Mutating a nanobody against an LprI-like protein

The target is a lysozyme inhibitor LprI-like N-terminal domain-containing protein from Erythrobacteraceae: MKASDGITSEMRACLHAEYNRLDRELNATYRSVMKQLRSKELRSRLVNSQRAWIWRRDYDCQLKAENSGFRGGTAADIIQDDCLVTSVRKRIEWLRKVPANPGYLTKV

The starting nanobody, numbered sequentially rather than by an antibody scheme: QVQLVESGGGSVQAGGSLRLSCAASGYTLSNYAIGWFRQAPGKEREGVAALRWSDGSTYYADSVKGRFTVSLDNAKNTVYLQMNSLKPEDTALYYCAAKVGFGDAPLDPESYHYWGQGTQVTVSA

This is the structural model for those sequences.
């Protein structure tokens, strides 16, 4: 119904604002972790890990929206937005643990 | 899985024009922003222009405003960079890049995650 479009629009705006905040935090956290890693091998593994995670995140969140049963609709967009926000939040938590747990980069 | 392929680079005399193309493929491209970046020898990569796919919003570096235009052909999944009034200072390797379209910092190369291989633009005096 058109009366509910305003609520959906506000939900998306909130998710986008949160994503932008988390993305800035992710980039800052990544740079900080990179500086703390003294080994060139560990830095290279972190680069590769981050690239792989970005691809997986984007793929998984797009697929989740497409498989939601709301394909092409506003509900599917919100599912994708929420998936991205959640994924970034989890990645930041993981990144913060890496300096104390460098074995995270050598495990599959 | 966004894949990007640039084309249209070449050599031109100052004052001339070139049009670069960035052919994009992947699911739900409308959720992405496409940016054009360039890197001259000995310099850092810098943002030139960007377009948010979903609403067509455009962004330009001050050094190219009025000379460069970014545009989208939705039917071809292609973003163009029309470069007019070219100067020798525009000589660089030009890249297109993509990121999720609702993120901020449209001209910051660090915010972009998917990159093409680049196309060379050389502007002779």
């Amino acid at each position: 119904m058109k009366a509910s479009d305003g609520i959906t629009s506000e939900m998306r705006a909130c998710l986008h604002a949160e994503y932008n905040r988390l993305d800035r935090e992710l980039n800052a956290t990544y740079r900080s972790v990179m500086k703390q890693l003294r080994s060139k091998e560990l830095r290279s593994r972190l680069v590769n890990s981050q690239r792989a995670w970005i691809w997986r995140r984007d793929y998984d969140c797009q697929l989740k929206a497409e498989n939601s049963g709301f394909r092409g609709g506003t509900a599917a967009d919100i599912i994708q937005d929420d998936c991205l926000v959640t994924s970034v939040r989890k990645r930041i938590e993981w990144l913060r643990k890496v300096p104390a747990n460098p074995g995270y980069l050598t495990k599959v | 899985q966004v894949q990007l392929v640039e084309s249209g680079g070449g050599s031109v005399q100052a004052g001339g024009s070139l049009r670069l193309s960035c052919a994009a493929s992947g699911y739900t491209l409308s959720n992405y922003a496409i940016g054009w970046f360039r890197q001259a020898p000995g310099k850092e990569r810098e943002g030139v222009a960007a377009l948010r796919w979903s609403d067509g919003s455009t962004y330009y570096a001050d050094s190219v405003k009025g000379r460069f235009t970014v545009s989208l052909d939705n039917a071809k999944n292609t973003v163009y960079l029309q470069m007019n009034s070219l100067k020798p200072e525009d000589t660089a390797l030009y890249y297109c890049a993509a990121k999720v379209g609702f993120g901020d910092a449209p001209l910051d190369p660090e915010s972009y995650h998917y990159w093409g291989q680049g196309t060379q633009v050389t502007v002779s005096a």

All structures and outcomes here are computed predictions, and none has been tested by experiment.

1. Q: What does S111T, in the binder's CDR3 loop, do to the starting design? A: It is predicted to be harmless, with binding about level. Ser111 has no lasting contact, and threonine, a methyl group larger, only grazes the target's Asp23 and Asn27. The starting design remains the incumbent, the design to beat.

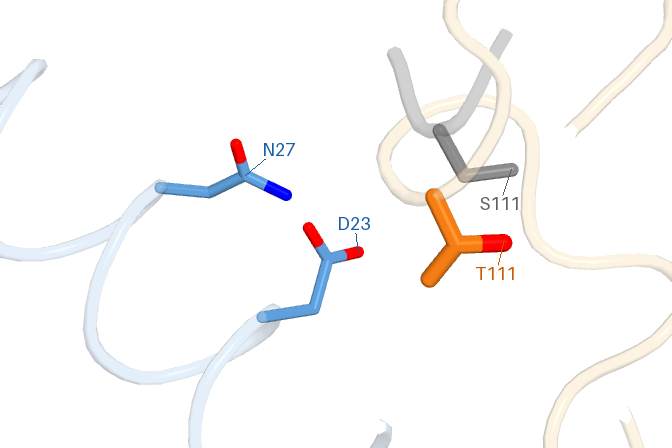
S111T beside Asp23 and Asn27, with the old side chain gray, the new one orange and target residues blue. These views use one predicted model apiece and draw its polar contacts as dashes; the text counts only contacts that most of the models share.

2. Q: Can leucine replace a CDR3 tyrosine, as in Y114L? A: Computed binding goes down, so the incumbent stays. Tyr114 rests against the target's Ile54 and Asp58 and hydrogen-bonds to Asp58. Leucine has neither ring nor hydroxyl, and the variant cannot be placed reliably on the target.

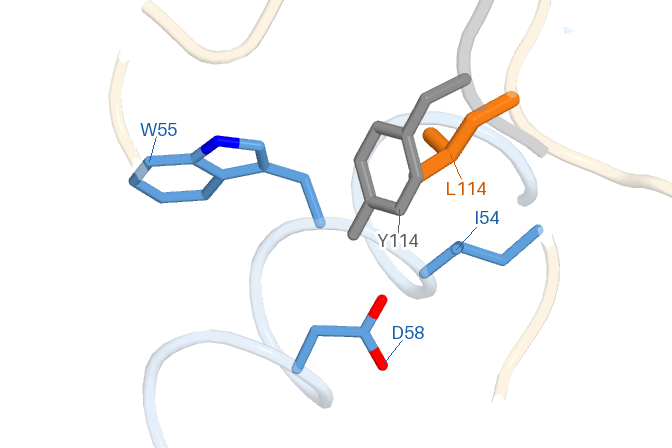
Y114L with target residues Ile54, Trp55 and Asp58.

3. Q: What happens when T28F puts an aromatic ring in CDR1? A: Computed binding goes up sharply, making this variant the incumbent. Thr28 touches and hydrogen-bonds to the target's Gln62; Phe28 gives up that bond but lies against both Gln62 and Glu66. The binder's Tyr32 also gains a hydrogen bond to target Asp58. Broader packing and that new bond probably outweigh the loss.

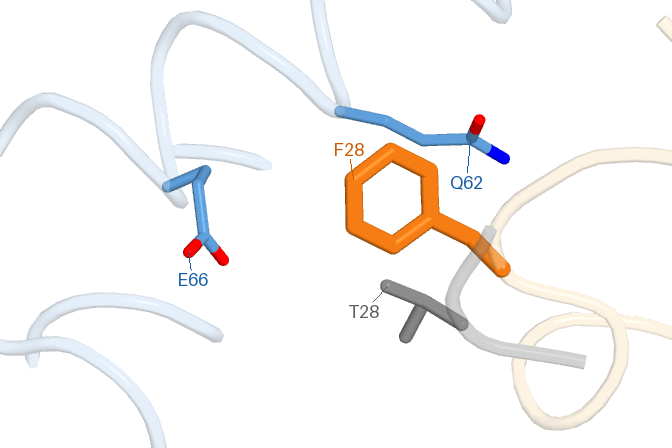
T28F with target residues Gln62 and Glu66.

4. Q: And if F28H makes that ring polar? A: The mutation is predicted to impair binding greatly, and Phe28 stays. His28 still meets the target's Gln62 and Glu66 and even adds a hydrogen bond to Glu66, while the binder's Asp104 loses its backbone hydrogen bond to target Asn20. The local contacts do not explain so large a drop.

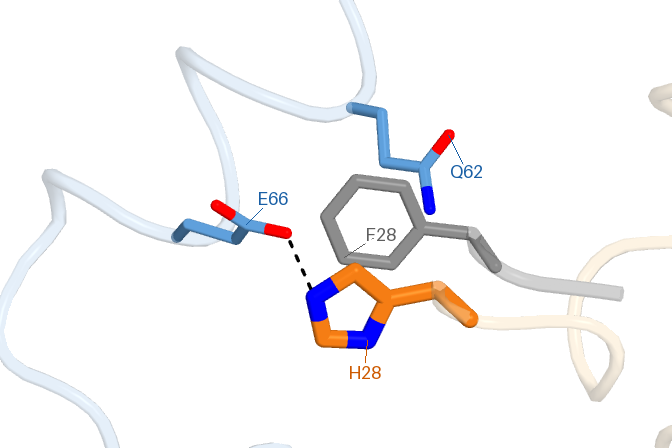
F28H beside the target's Gln62 and Glu66.

5. Q: How does a larger side chain fare in S111L? A: It is predicted to be very harmful and is dropped. In the incumbent, Ser111 just brushes the target's Asp23; with leucine, no dependable complex emerges. Since threonine is tolerated, leucine may be too bulky or greasy for this polar edge.

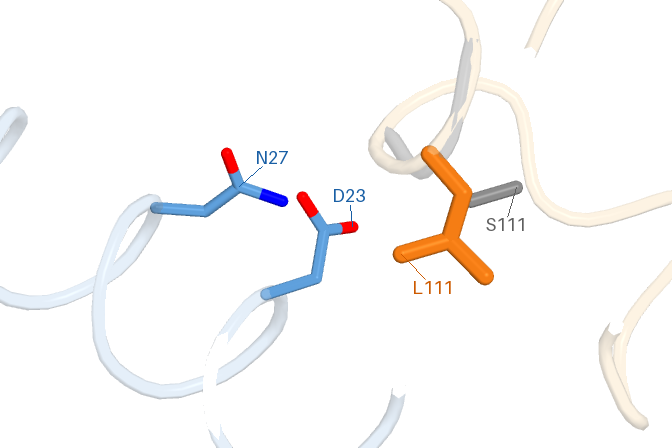
S111L, overlaid on the earlier pose, with target Asp23 and Asn27.

6. Q: What if Y114F removes only a hydroxyl? A: Computed binding goes down steeply, and tyrosine is kept. Tyr114 here contacts the target's Ile54 and Trp55 and hydrogen-bonds to Asp58. Phenylalanine retains the ring, yet the docking becomes uncertain, suggesting that the bond to the carboxylate matters.

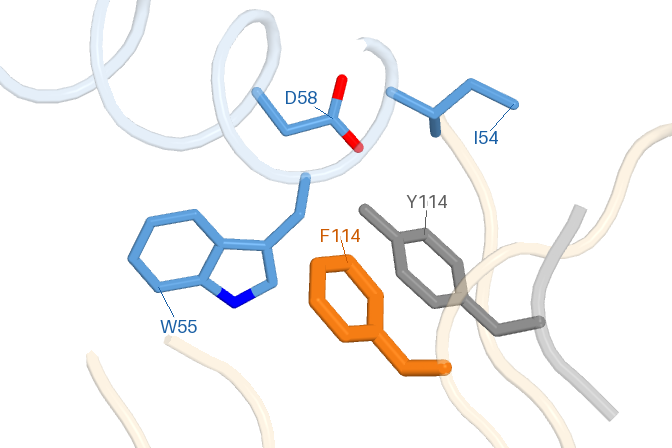
Y114F with the target's Ile54, Trp55 and Asp58.

7. Q: What comes of adding a charge to CDR3 with G103D? A: It is predicted to impair binding severely, so the incumbent stands. Gly103 lightly touches the target's Asn20, whereas Asp103 finds no steady partner. The binder also loses the Tyr32 hydrogen bond to target Asp58 and the Asp104 backbone bond to Asn20, perhaps because aspartate shifts the loop.

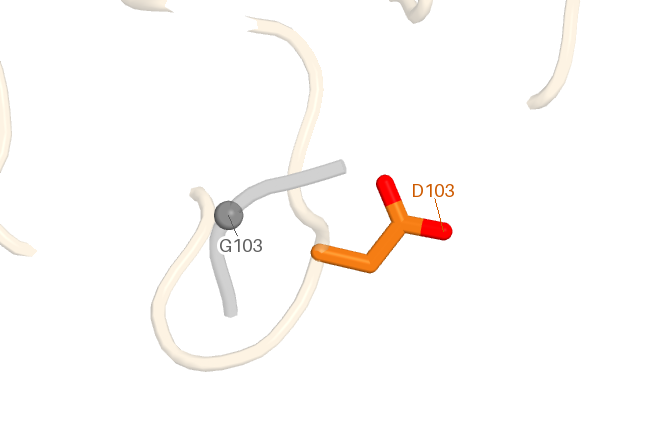
G103D, with the old binder overlaid on the new pose and no target residue near enough to draw.

8. Q: How do F28L, V100H and H113N act together? A: They are predicted to be very harmful, and the variant is set aside. In the incumbent, Phe28 covers target Gln62 and Glu66, Val100 meets target Tyr19 and Leu84, and His113 touches target Ile54 while hydrogen-bonding to Asp23. The variant has no trustworthy placement, and no single mutation can be blamed.

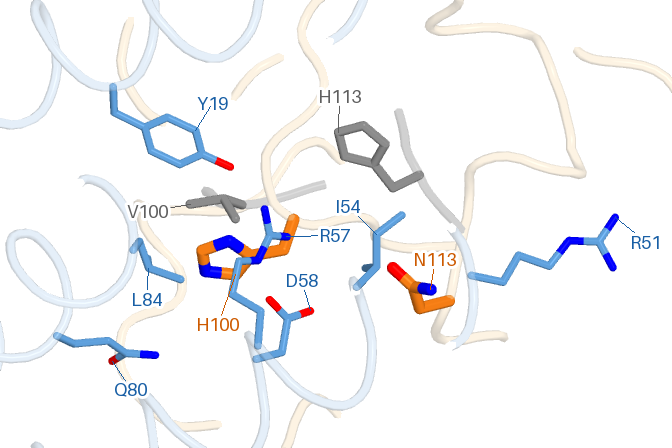
V100H and H113N amid target residues including Tyr19, Ile54, Asp58 and Leu84.

9. Q: How does F28L fare alongside G103A and S111T? A: The combination is predicted to improve binding greatly and becomes the incumbent. Leu28 keeps contact with target Gln62 but leaves Glu66, Ala103 skims target Tyr19 and Asn20, and Thr111 skims target Asp23. Elsewhere in the binder, Tyr27 gains a hydrogen bond to Glu66, Tyr32 settles against target Asp58, and Asp104 adds a hydrogen bond to Asn20. The benefit may come from better seating of these neighbours, though no mutation can be credited alone.

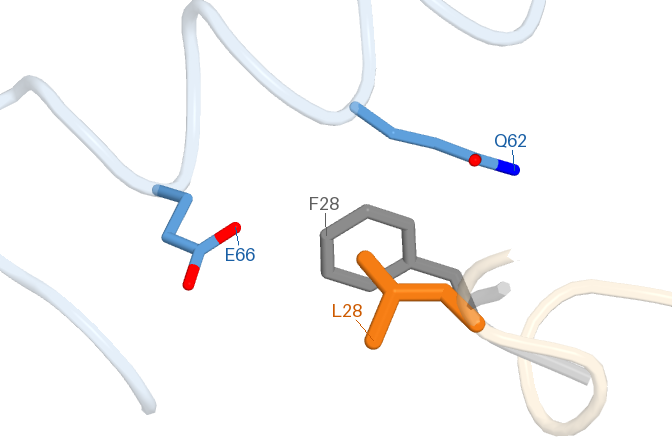
F28L with target residues Gln62 and Glu66.

10. Q: What follows from L28V, Y32F and D104S? A: Computed binding goes far down, and none is kept. Val28 lets go of target Gln62, Phe32 lacks the tyrosine's hydrogen bonds to target Asp58 and Gln62, and Ser104 merely brushes target Asn20, with no salt bridge to Arg24. Hydrogen bonds from the binder's Tyr27, Glu110 and His113 vanish too, so the damage appears widespread.

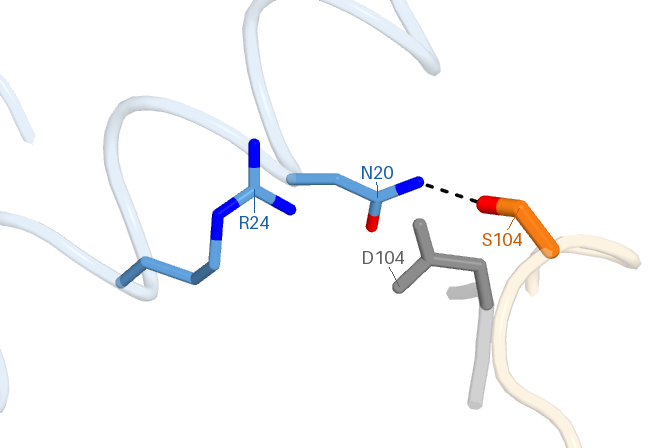
D104S with target residues Asn20 and Arg24.

11. Q: Can glutamine do a CDR1 tyrosine's job in Y32Q? A: The swap is predicted to be very harmful, so Tyr32 remains. It lies against the target's Asp58 and hydrogen-bonds to Asp58 and Gln62. Glutamine can form hydrogen bonds too, but yields no convincing complex, perhaps because it lacks the ring's reach and rigidity.

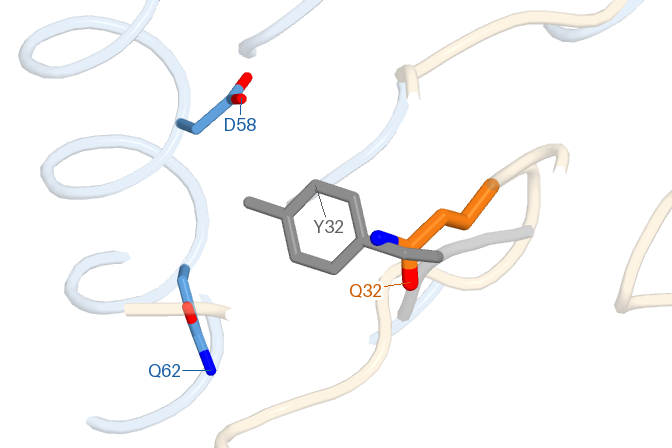
Y32Q beside the target's Asp58 and Gln62.

12. Q: What does F102L, trading one hydrophobic CDR3 residue for another, do? A: Computed binding goes down markedly, and Phe102 stays. Leucine keeps the contacts with target His16 and Tyr19 but meets Asp81 instead of Leu84. The binder's Asn31 gains a hydrogen bond to target Gln80, while its Tyr32 stops packing against target Asp58. A broad aromatic face probably fits this patch better.

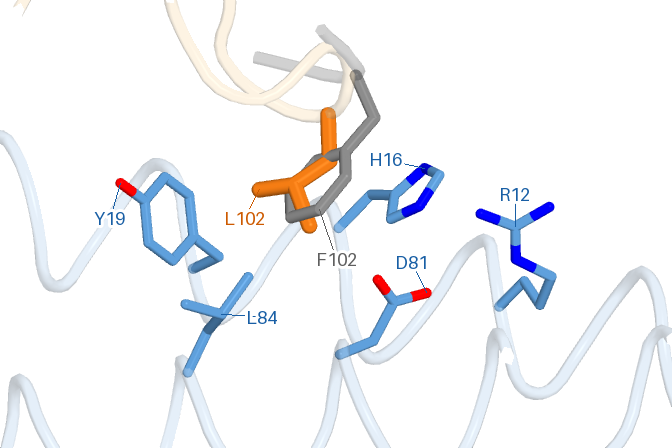
F102L with target residues Arg12, His16, Tyr19, Asp81 and Leu84.

13. Q: What if D104R reverses a charge? A: It is predicted to impair binding heavily and is discarded. Asp104 hydrogen-bonds to the target's Asn20 and forms a salt bridge with Arg24. An arginine here would likely repel Arg24, and the variant finds no settled position.

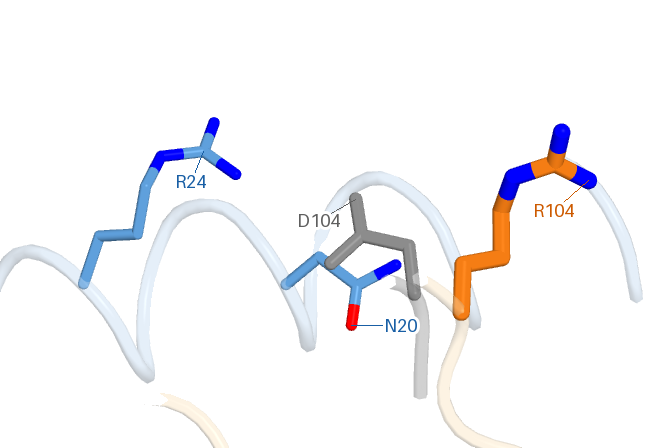
D104R beside the target's Asn20 and Arg24.

14. Q: Where do Y32R, H113Y and Y114I lead? A: Computed binding goes down a long way, leaving the incumbent in place. The mutations remove both binder tyrosines that hydrogen-bond to target Asp58, along with the histidine that bonds to target Asp23. The modelled complex is too uncertain to show what the replacements do.

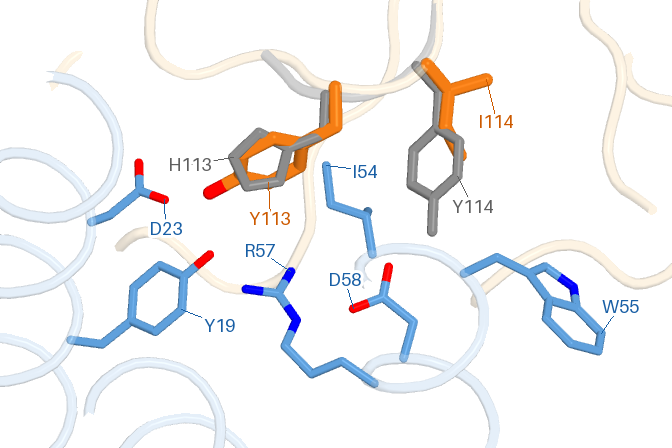
H113Y and Y114I, overlaid on the earlier pose, with target residues including Asp23, Ile54 and Asp58.

15. Q: What about Y27F, Y32A and D104N? A: Together they are predicted to be very harmful, and all are dropped. Phe27 touches target Asp58 and Gln62 but loses Tyr59 and the hydrogen bond to Glu66. Ala32 holds no contact, and Asn104 rests on target Asn20 without the former hydrogen bonds or salt bridge. Other contacts rearrange: binder Asn31 gains a bond to target Asp81, for instance, while binder Phe102 leaves target Leu84. The gains apparently fail to compensate.

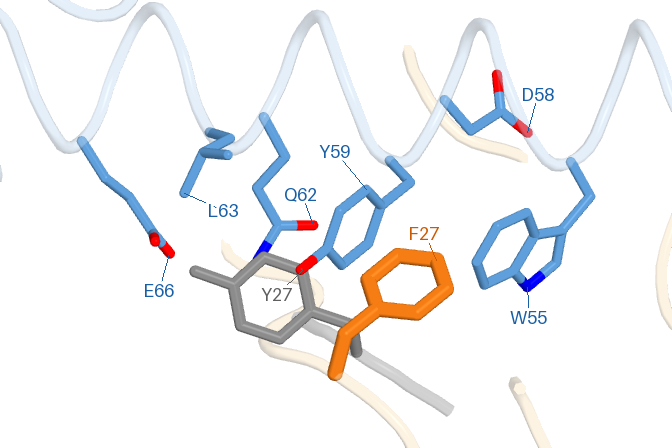
Y27F with target residues including Asp58, Tyr59, Gln62 and Glu66.

16. Q: How does a lysine behave in F102K? A: Computed binding goes down sharply, so the incumbent holds. Phe102 sits against the target's His16, Tyr19 and Leu84, whereas the lysine variant has no clear docking. A flexible, charged chain seems a poor substitute for a ring on this largely nonpolar surface.

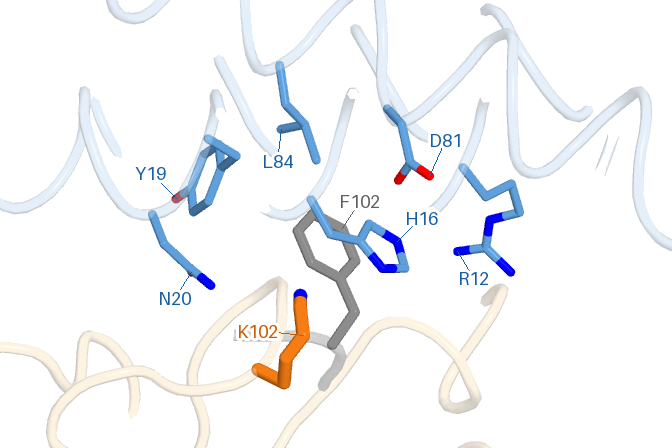
F102K with target residues including His16, Tyr19 and Leu84.

17. Q: What does Y114F do in the present incumbent? A: It is again predicted to be very harmful and is not adopted. Tyr114 now lies against target Ile54 and Asp58, still hydrogen-bonding to the latter. Removing its hydroxyl leaves the placement doubtful in both backgrounds, which strengthens the case for that bond.

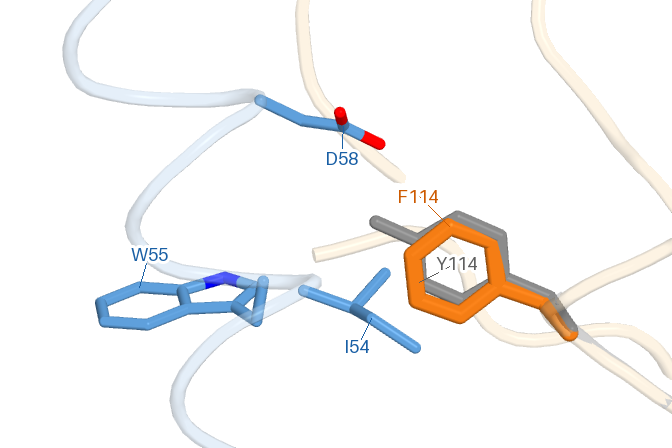
Y114F, overlaid on the earlier pose, with target Ile54, Trp55 and Asp58.

18. Q: Suppose Y32L, V100Y and F102T redistribute the aromatic rings? A: This is predicted to impair binding greatly, and the incumbent stays. The binder gives up its ring beside target Asp58 and its ring on target His16 and Tyr19, adding one where Val100 touches target Leu84. No credible arrangement results, and the separate effects are unknown.

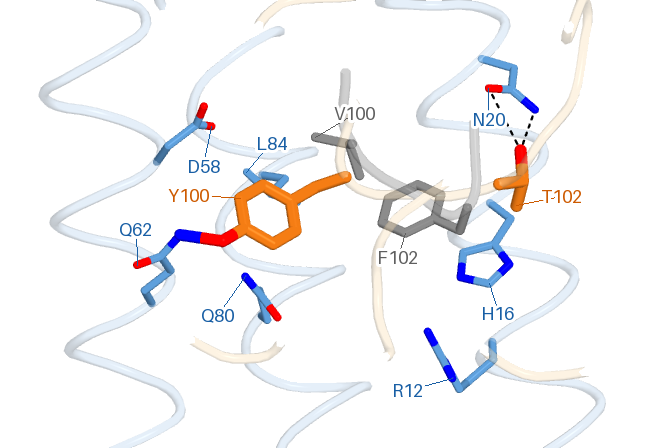
F102T and V100Y with target residues including His16, Asp58, Gln80 and Leu84.

19. Q: What is the effect of Y27F, F102K and D104L? A: Computed binding goes down steeply, and the variant is rejected. It removes the hydroxyl that bonds to target Glu66, the ring on target His16 and Tyr19, and the charge paired with target Arg24. Its position is unresolved. F102K is predicted to be very harmful alone and may suffice to explain this.

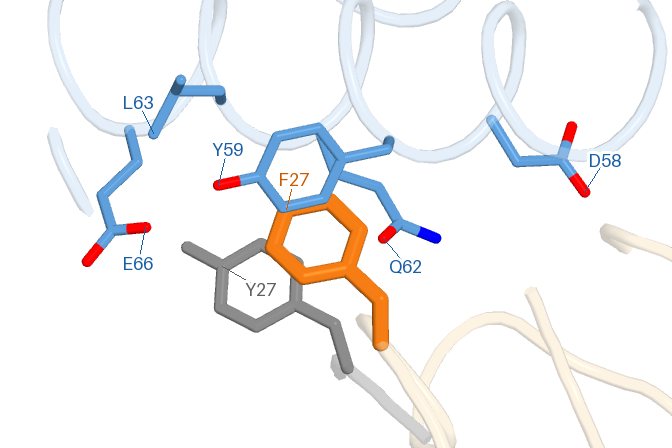
Y27F, overlaid on the earlier pose, with target residues including Tyr59, Gln62 and Glu66.

The best design is variant 9, which differs from the start by T28L, G103A and S111T. Its predicted binding is far better than the start's, and its interface is modelled with confidence.

Its sequence is: QVQLVESGGGSVQAGGSLRLSCAASGYLLSNYAIGWFRQAPGKEREGVAALRWSDGSTYYADSVKGRFTVSLDNAKNTVYLQMNSLKPEDTALYYCAAKVGFADAPLDPETYHYWGQGTQVTVSA

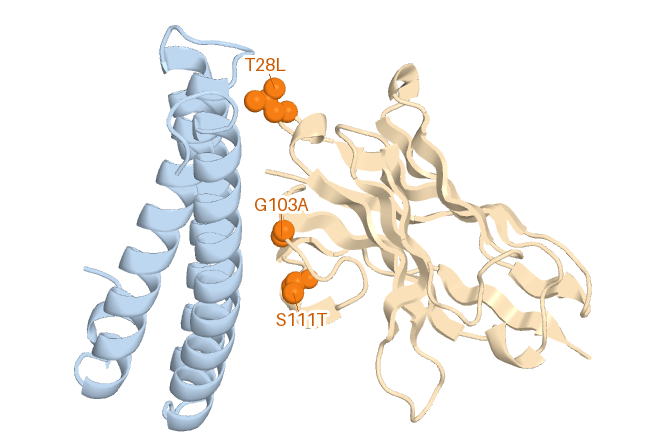
The whole final complex, with the target pale blue, the binder pale orange and side chains that differ from the start as orange spheres.

On this helical site, the predictions favor binder tyrosines at 32 and 114, each offering a ring for packing and a hydroxyl for the target's Asp58. They also favor phenylalanine at 102, against target His16, Tyr19 and Leu84, and aspartate at 104, facing target Asn20 and Arg24. The binder's Tyr27, Val100, Glu110 and His113 add contacts with target Glu66, Leu84, Arg31 and Asp23 respectively, though no variant isolates their worth.

At binder position 28, the predictions favor a sizeable hydrophobic residue against target Gln62: phenylalanine, or leucine in company with the small Ala103 and Thr111. They disfavor histidine at 28, aspartate at 103, leucine at 111, a positive charge at 102 or 104, and the loss of the rings at 32 and 102 or the hydroxyl at 114.